Side-chain swaps in a nanobody against a bacterial methyltransferase-family protein

The target was a bacterial methylated-DNA-[protein]-cysteine S-methyltransferase DNA binding domain-containing protein: MIGPNFYERVYDFVRQVPRGQVVTYGQVAACLGAPRSSRAVGYALRALTADNDVPWHRVVNHRGQISPRYPAESPMLQRLLLEDEGVRFDTQSRIDLSVYRWHPEEAGM

The starting binder was a 119-residue nanobody (VHH), numbered sequentially along its chain: QVQLQESGGGLVQAGGSLRLSCAASGSISGIKAIGWYRQAPGKEREFVAAINSLGSTQYRDSVKGRFTISRDNAKNTVYLQMNSLKPEDTAVYYCAAVLLLGGIFLFYWGQGTQVTVSS

This is the structural model for those sequences.
């Protein structure tokens, strides 16, 4: 189900996630027509260089947790960047997706 | 256009303390987080501690309870108080700042300061 330019489609989708909101890896995959490819979304984000215009920090796992470390960054930095945008973590280091999940109006093309 | 100047490294015996400083200057208004990474010989650079613009902090698990990061906003300086130092803390410590300017992530790095903990 992964087509050509999948990485760029991930980046284009994630660029749209607003400050203070998050999406899940599975949500990105599903919106791009590849609902079983959430791991490939993670690989696409890990391929980003340090200087980039993609808000990779706004992508979390399905439990609202910060997931595997990206190439240039740590889970601790991702949490700080999200907290700087007003996203709150509970005592189990989880984000309440009912509050913070972004619901895009259209499927990615 | 951000300059980071570290100071405070050195040689210390195990159990001792050091305080690192990182003074930030230049176009600093966009800094979202600032803190410390370290790199020991033959290892990858690793996150140590950072503080964001709202004062929230994060620490690597292996340093929690021993290291404290703080900020002096008047001096645009971040401090890392390192207590109960262990030989395993030996590394070059780098100050780092993350900015998000115009939607672009920018990382700025200091030159590094050596911390050596002798047994």
């Amino acid at each position: 189900m992964i087509g050509p330019n999948f990485y760029e489609r991930v980046y284009d989708f994630v660029r749209q996630v607003p400050r203070g909101q998050v999406v899940t890896y599975g949500q990105v995959a599903a919106c791009l027509g590849a609902p079983r490819s959430s791991r490939a979304v993670g690989y696409a984000l890990r391929a980003l260089t340090a200087d980039n215009d993609v808000p990779w920090h706004r992508v979390v796992n399905h439990r609202g947790q910060i997931s595997p470390r990206y190439p240039a960054e740590s889970p601790m930095l991702q949490r700080l960047l999200l907290e700087d945008e007003g996203v709150r973590f509970d005592t189990q280091s989880r984000i309440d997706l009912s509050v913070y999940r972004w619901h895009p109006e259209e499927a990615g093309m | 256009q951000v300059q980071l100047q570290e100071s405070g490294g050195g040689l210390v015996q195990a159990g001792g303390s050091l305080r690192l400083s990182c003074a930030a200057s230049g176009s600093i208004s966009g800094i979202k987080a600032i803190g410390w990474y370290r790199q020991a010989p033959g290892k990858e650079r690793e996150f140590v501690a950072a503080i964001n613009s709202l004062g929230s902090t994060q620490y690597r698990d292996s340093v929690k309870g021993r290291f404290t990061i703080s900020r002096d906003n008047a001096k645009n300086t971040v401090y890392l108080q390192m207590n109960s130092l262990k030989p395993e803390d030996t590394a070059v410590y780098y100050c780092a700042a993350v900015l998000l300017l115009g939607g672009i992530f920018l990382f700025y790095w200091g030159q590094g300061t050596q911390v050596t903990v002798s047994s």

The site included a helical stretch of the target, where Met76, Leu77 and Leu80 lay beside the acidic Glu83 and Asp84, and a second patch around Trp56 and His57. The binder's CDR2 loop and framework Phe47 met the helical stretch, while CDR3 reached both areas. All structures and binding outcomes were computed predictions, untested by experiment. Each trial was made on, and compared with, the best design so far, called the template.

Trial 1. Lys32→Glu + Gln58→Tyr gave a large predicted loss. Binder Gln58 had rested against target Met76, Arg79 and Leu80, while binder Lys32 grazed Leu81 and Asp84. The variant could not be placed reliably. Repulsion from target Asp84 or crowding by the tyrosine was plausible, but neither swap was tested alone.

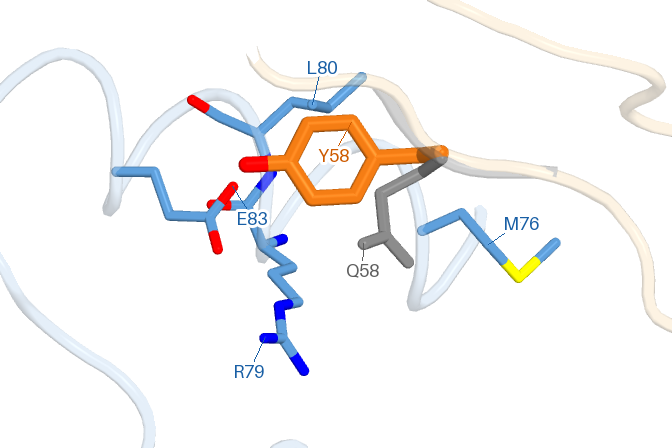
Gln58→Tyr, overlaid on the earlier pose, with the old side chain gray, the new one orange and target Met76, Arg79, Leu80 and Glu83 blue. Throughout, dashed lines are the polar contacts of just the one model drawn; the text counts only contacts that most of the models share.

Trial 2. With Ser56→Asn + Gly103→Asn, predicted binding was improved. Binder position 56 exchanged a hydrogen bond to target Glu83 for packing against it. In CDR3, Asn103 kept light contact with target Asn52 and Asp53 and extended it to Arg15, Val54 and Arg58. These small changes did not clearly explain the gain. Both swaps entered the template.

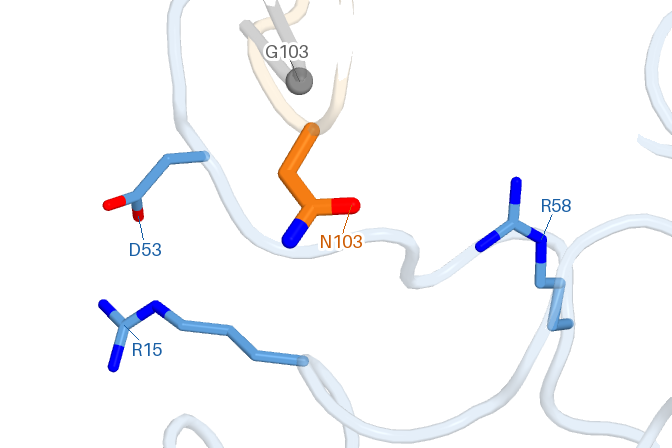
Gly103→Asn beside target Arg15, Asp53 and Arg58.

Trial 3. Val98→Ala + Leu100→Arg made the modelled interaction much weaker. Binder Val98 had packed against target Leu77, and binder Leu100 had skimmed His57, Arg58 and Glu85. No dependable pose emerged. Removing nonpolar surface from CDR3, or adding a positive charge near target Arg58, may have been responsible.

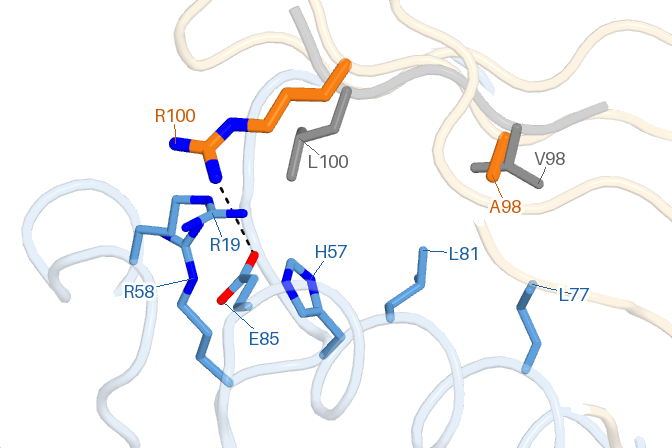
Val98→Ala + Leu100→Arg with target Arg19, His57, Arg58, Leu77, Leu81 and Glu85.

Trial 4. After Phe105→Tyr, predicted affinity fell. Binder Phe105 had nestled among target Asn52, Val54, Pro55, Trp56, His57 and Leu81. Tyrosine kept the backbone hydrogen bond to target Asn52 and added a bond to His57, but packed only against Pro55 and His57. Binder Phe47 also left target Ser74. The new polar contact apparently did not repay the lost packing.

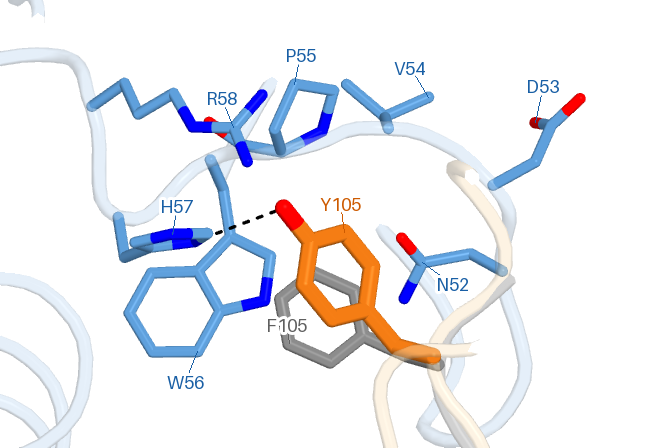
Phe105→Tyr against the target segment from Asn52 to Arg58.

Trial 5. Ser53→Thr left predicted binding essentially unchanged. This CDR2 residue kept both its backbone and side-chain hydrogen bonds to target Asp84, consistent with retention of the hydroxyl. Added packing against the same aspartate brought no evident benefit, and the template kept serine.

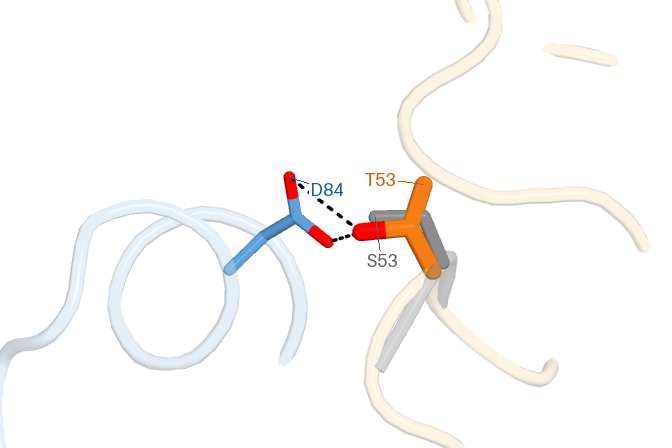
Ser53→Thr beside target Asp84.

Trial 6. Asn52→Arg caused a large predicted loss. Binder Asn52 had hydrogen-bonded to the backbone of target Leu80 and packed against Leu80 and Asp84. The variant had no trustworthy pose, suggesting that a long, charged side chain could not replace a compact amide so close to the helix, even with acidic residues nearby.

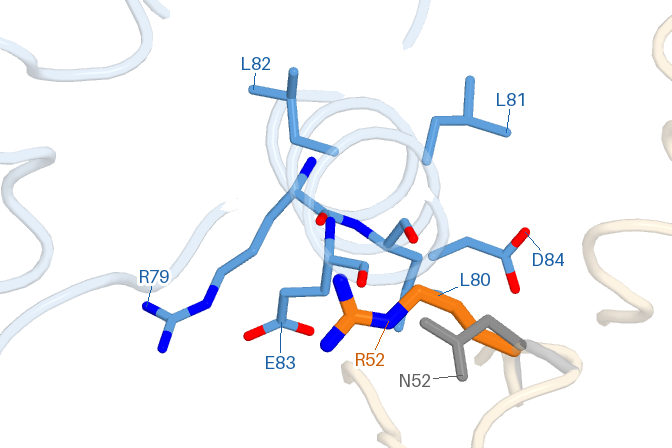
Asn52→Arg, overlaid on the earlier pose, with target Arg79 through Asp84.

Trial 7. For Asn52→Trp + Phe105→Ser, predicted affinity fell sharply, and the binding geometry was again uncertain. A bulky ring replaced the binder amide that had bonded to target Leu80, and a small polar group replaced the ring lying against target Pro55, Trp56 and His57. Either swap could have disrupted the interface.

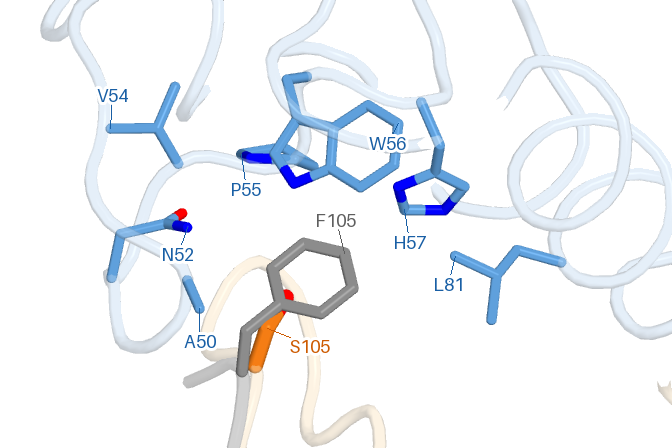
Phe105→Ser, overlaid on the earlier pose, with target residues including Pro55, Trp56, His57 and Leu81.

Trial 8. Lys32→Tyr weakened the modelled interaction. In the template, this CDR1 lysine lay against target Asp84 but close to the like-charged Arg19. Tyrosine instead hydrogen-bonded to target Arg19 and packed against Leu81. These contacts looked reasonable and did not explain the loss, although an aromatic ring may have suited the position poorly.

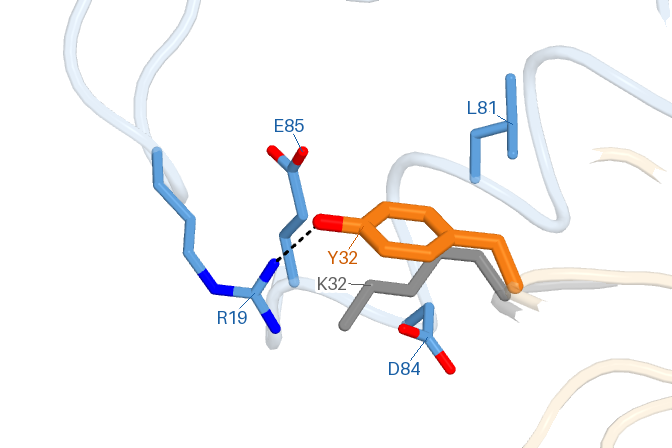
Lys32→Tyr among target Arg19, Leu81, Asp84 and Glu85.

Trial 9. Ser53→Thr + Phe107→Leu reduced predicted binding. Binder Phe107 had packed against target Ala50, Glu73 and Leu77 and made a backbone hydrogen bond to Asp51; leucine retained only the Ala50 contact. Binder Val98 gained target Leu81, but binder Phe105 lost His57. Because Ser53→Thr alone had been neutral, removal of the ring at 107 was the likelier cause.

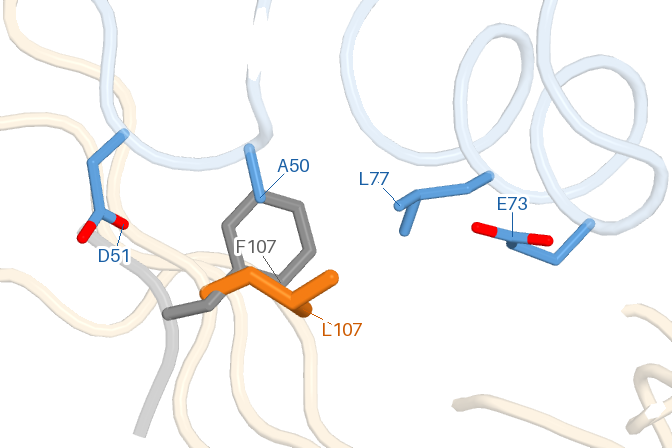
Phe107→Leu with target Ala50, Asp51, Glu73 and Leu77.

Trial 10. Lys32→Arg + Ile104→Gly produced a predicted gain. Binder Arg32 formed a salt bridge with target Asp84, though it remained near Arg19. Binder Gly104 made a backbone-to-backbone hydrogen bond with target Asp53, which isoleucine had only brushed, perhaps because glycine let the loop bend closer. Binder Leu101 and Leu106 also gained packing against target Asn52 and Asp51, respectively. Both swaps were carried forward, their separate contributions unresolved.

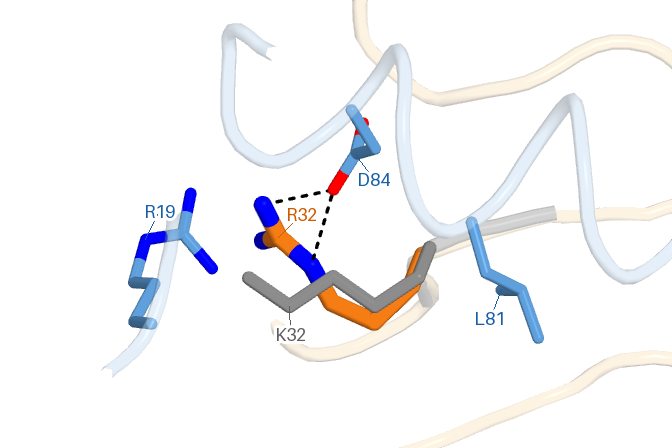
Lys32→Arg near target Arg19, Leu81 and Asp84.

Trial 11. With Arg32→His + Gly104→Asn, the modelled interaction got weaker. Histidine still touched target Asp84 but formed no salt bridge, and asparagine lost the backbone bond to target Asp53. The packing recently gained by binder Leu101 and Leu106 disappeared too. This supported the value of those contacts as a group without singling one out.

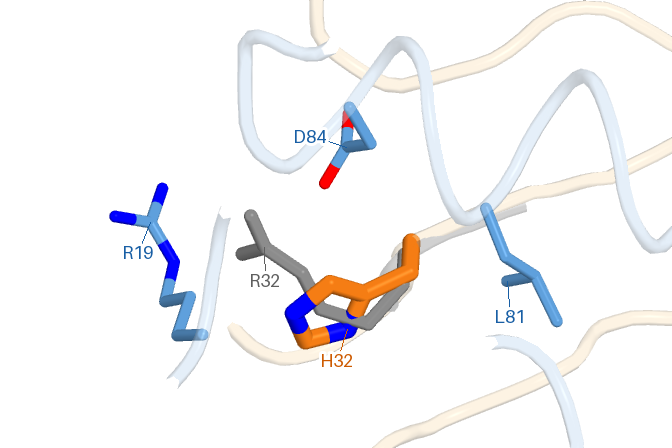
Arg32→His near target Arg19, Leu81 and Asp84.

Trial 12. Ala33→Val raised predicted affinity. The CDR1 alanine had scarcely reached target Leu77 and Leu81, whereas valine packed against Leu80 and Leu81, probably filling nonpolar space. The pose shifted: binder Tyr37 and Phe47 gained target Glu73, while Phe47 left target Ser74 and Leu77, and binder Gln58 left Arg79. In CDR3, Leu100 now lay against target Trp56, His57 and Leu81, and Phe105 against target Trp56, Ser74 and Leu77. This variant became the template.

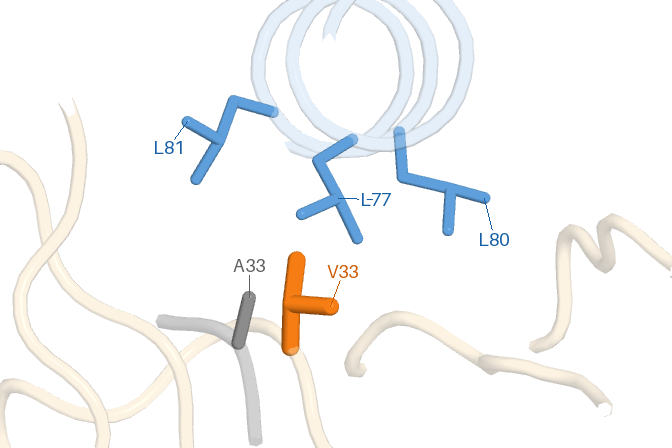
Ala33→Val facing target Leu77, Leu80 and Leu81.

Trial 13. Ala50→Trp + Leu54→His greatly reduced predicted binding. Locally, both swaps added contacts: tryptophan packed against target Leu80, which alanine had only grazed, and histidine added a hydrogen bond to the existing packing against target Asp84. However, the binder shifted, its Leu100 losing target Trp56 and Leu81 and its Leu101 losing target Ala50. Those losses seemingly outweighed the gains, including new contacts by binder Val33 and Asn103.

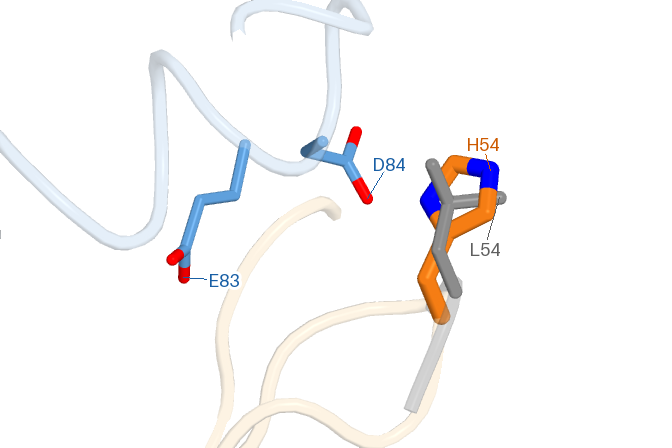
Leu54→His beside target Glu83 and Asp84.

Trial 14. After Arg32→Gly + Leu54→Ile, predicted affinity stayed about level. Glycine gave up the salt bridge to target Asp84 but also removed the like charge near Arg19. Packing at binder position 54 moved from target Asp84 to Glu83, which gained hydrogen bonds from binder Asn52 and Asn56. These changes may have offset one another, so the salt bridge appeared replaceable. The template was retained.

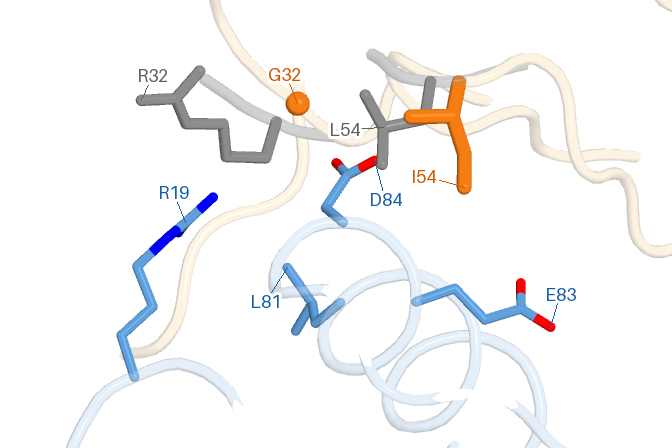
Arg32→Gly + Leu54→Ile with target Arg19, Leu81, Glu83 and Asp84.

Trial 15. Val98→Ala + Phe105→Tyr resulted in a predicted loss. Binder position 98 made only marginal contact before and after. The ring at 105 left target Trp56, Ser74 and Leu77 for His57 and Leu81, and hydrogen-bonded to Glu85. In the shifted pose, binder Leu100 lost target Trp56. As in trial 4, the hydroxyl may have favored a poorer ring placement, though here it was not the only change.

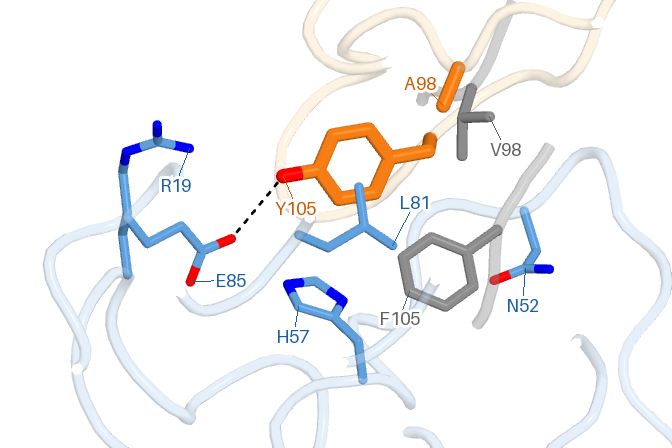
Val98→Ala + Phe105→Tyr, with the old binder overlaid on the new pose, near target Arg19, Asn52, His57, Leu81 and Glu85.

Trial 16. Ile51→Asp + Leu100→His lowered predicted affinity. Binder position 51 stayed in faint contact with target Leu80, while histidine held no stable contact where leucine had covered target Trp56, His57 and Leu81. The pose shifted, and binder Leu101 left target Ala50. Lost hydrophobic packing was a likely cause, although aspartate might also have disturbed CDR2.

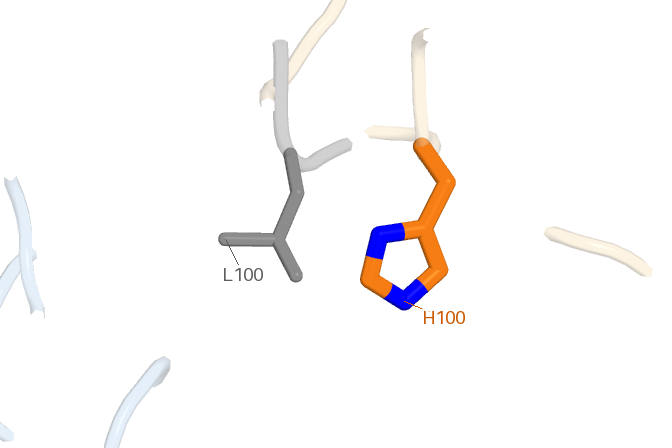
Leu100→His, with the old binder overlaid on the new pose and no target residue near enough to draw.

Trial 17. Gly102→Glu made the modelled interaction weaker. The backbone of binder Gly102 had hydrogen-bonded to target Trp56, whereas glutamate found no lasting partner. As the pose moved, binder Leu100 lost target Trp56, and binder Tyr37 and Phe47 lost their packing against Glu73, though new contacts formed with target Ser74 and Leu77. The loop probably needed glycine's small size or flexibility here.

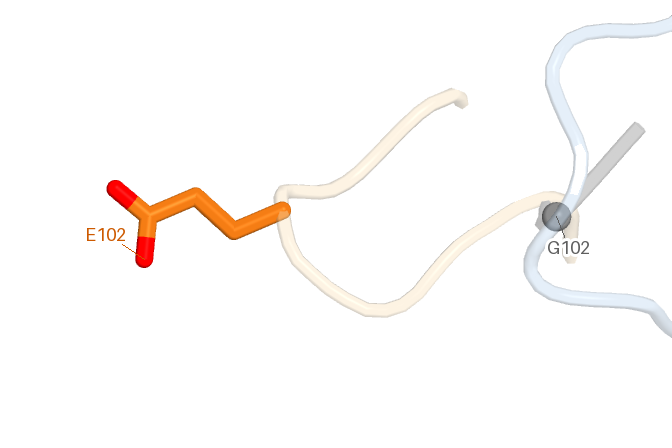
Gly102→Glu, with the old binder overlaid on the new pose and no target residue within drawing range.

The best design was the template from trial 12, which carried Lys32→Arg + Ala33→Val + Ser56→Asn + Gly103→Asn + Ile104→Gly. It showed a large predicted gain over the start and had a confidently modelled interface.

Its sequence was: QVQLQESGGGLVQAGGSLRLSCAASGSISGIRVIGWYRQAPGKEREFVAAINSLGNTQYRDSVKGRFTISRDNAKNTVYLQMNSLKPEDTAVYYCAAVLLLGNGFLFYWGQGTQVTVSS

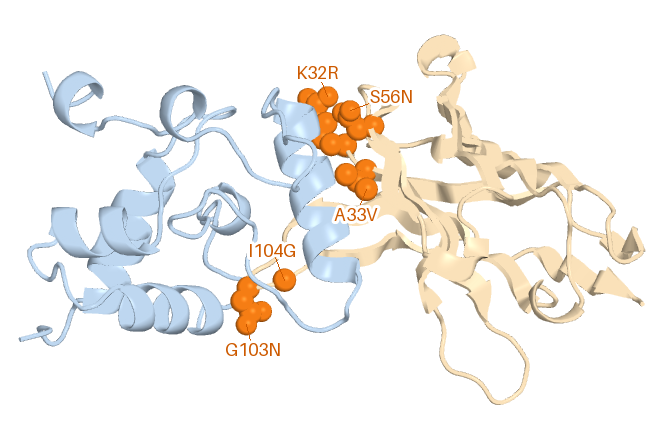
The final complex, with the target pale blue, the binder pale orange and side chains that differ from the start as orange spheres.

Along the target's helical stretch, the predictions favored a modest hydrophobic side chain at binder position 33, where valine met target Leu80 and Leu81. They also favored compact hydrogen-bonding groups in CDR2: asparagine at 52 for the backbone of target Leu80, and serine or threonine at 53 for target Asp84. Binder Arg32 suited that aspartate but was not indispensable. Binder Tyr37, Phe47 and Gln58 extended the interface over target Glu73, Met76 and Leu80.

In CDR3, the predictions favored nonpolar Leu100, Phe105 and Phe107 against target Trp56, His57, Leu77 and Leu81, together with glycine at binder position 102 and, less certainly, 104. Binder Asn103 ended up hydrogen-bonded to target Arg46 and Arg69, although its effect was never isolated. Single swaps argued against arginine at binder position 52, tyrosine at 32 or 105, and glutamate at 102. Paired swaps suggested also avoiding tryptophan at 50 or 52, polar residues at 100 and leucine at 107. An added hydrogen bond generally brought no predicted benefit when it came at the cost of CDR3 packing.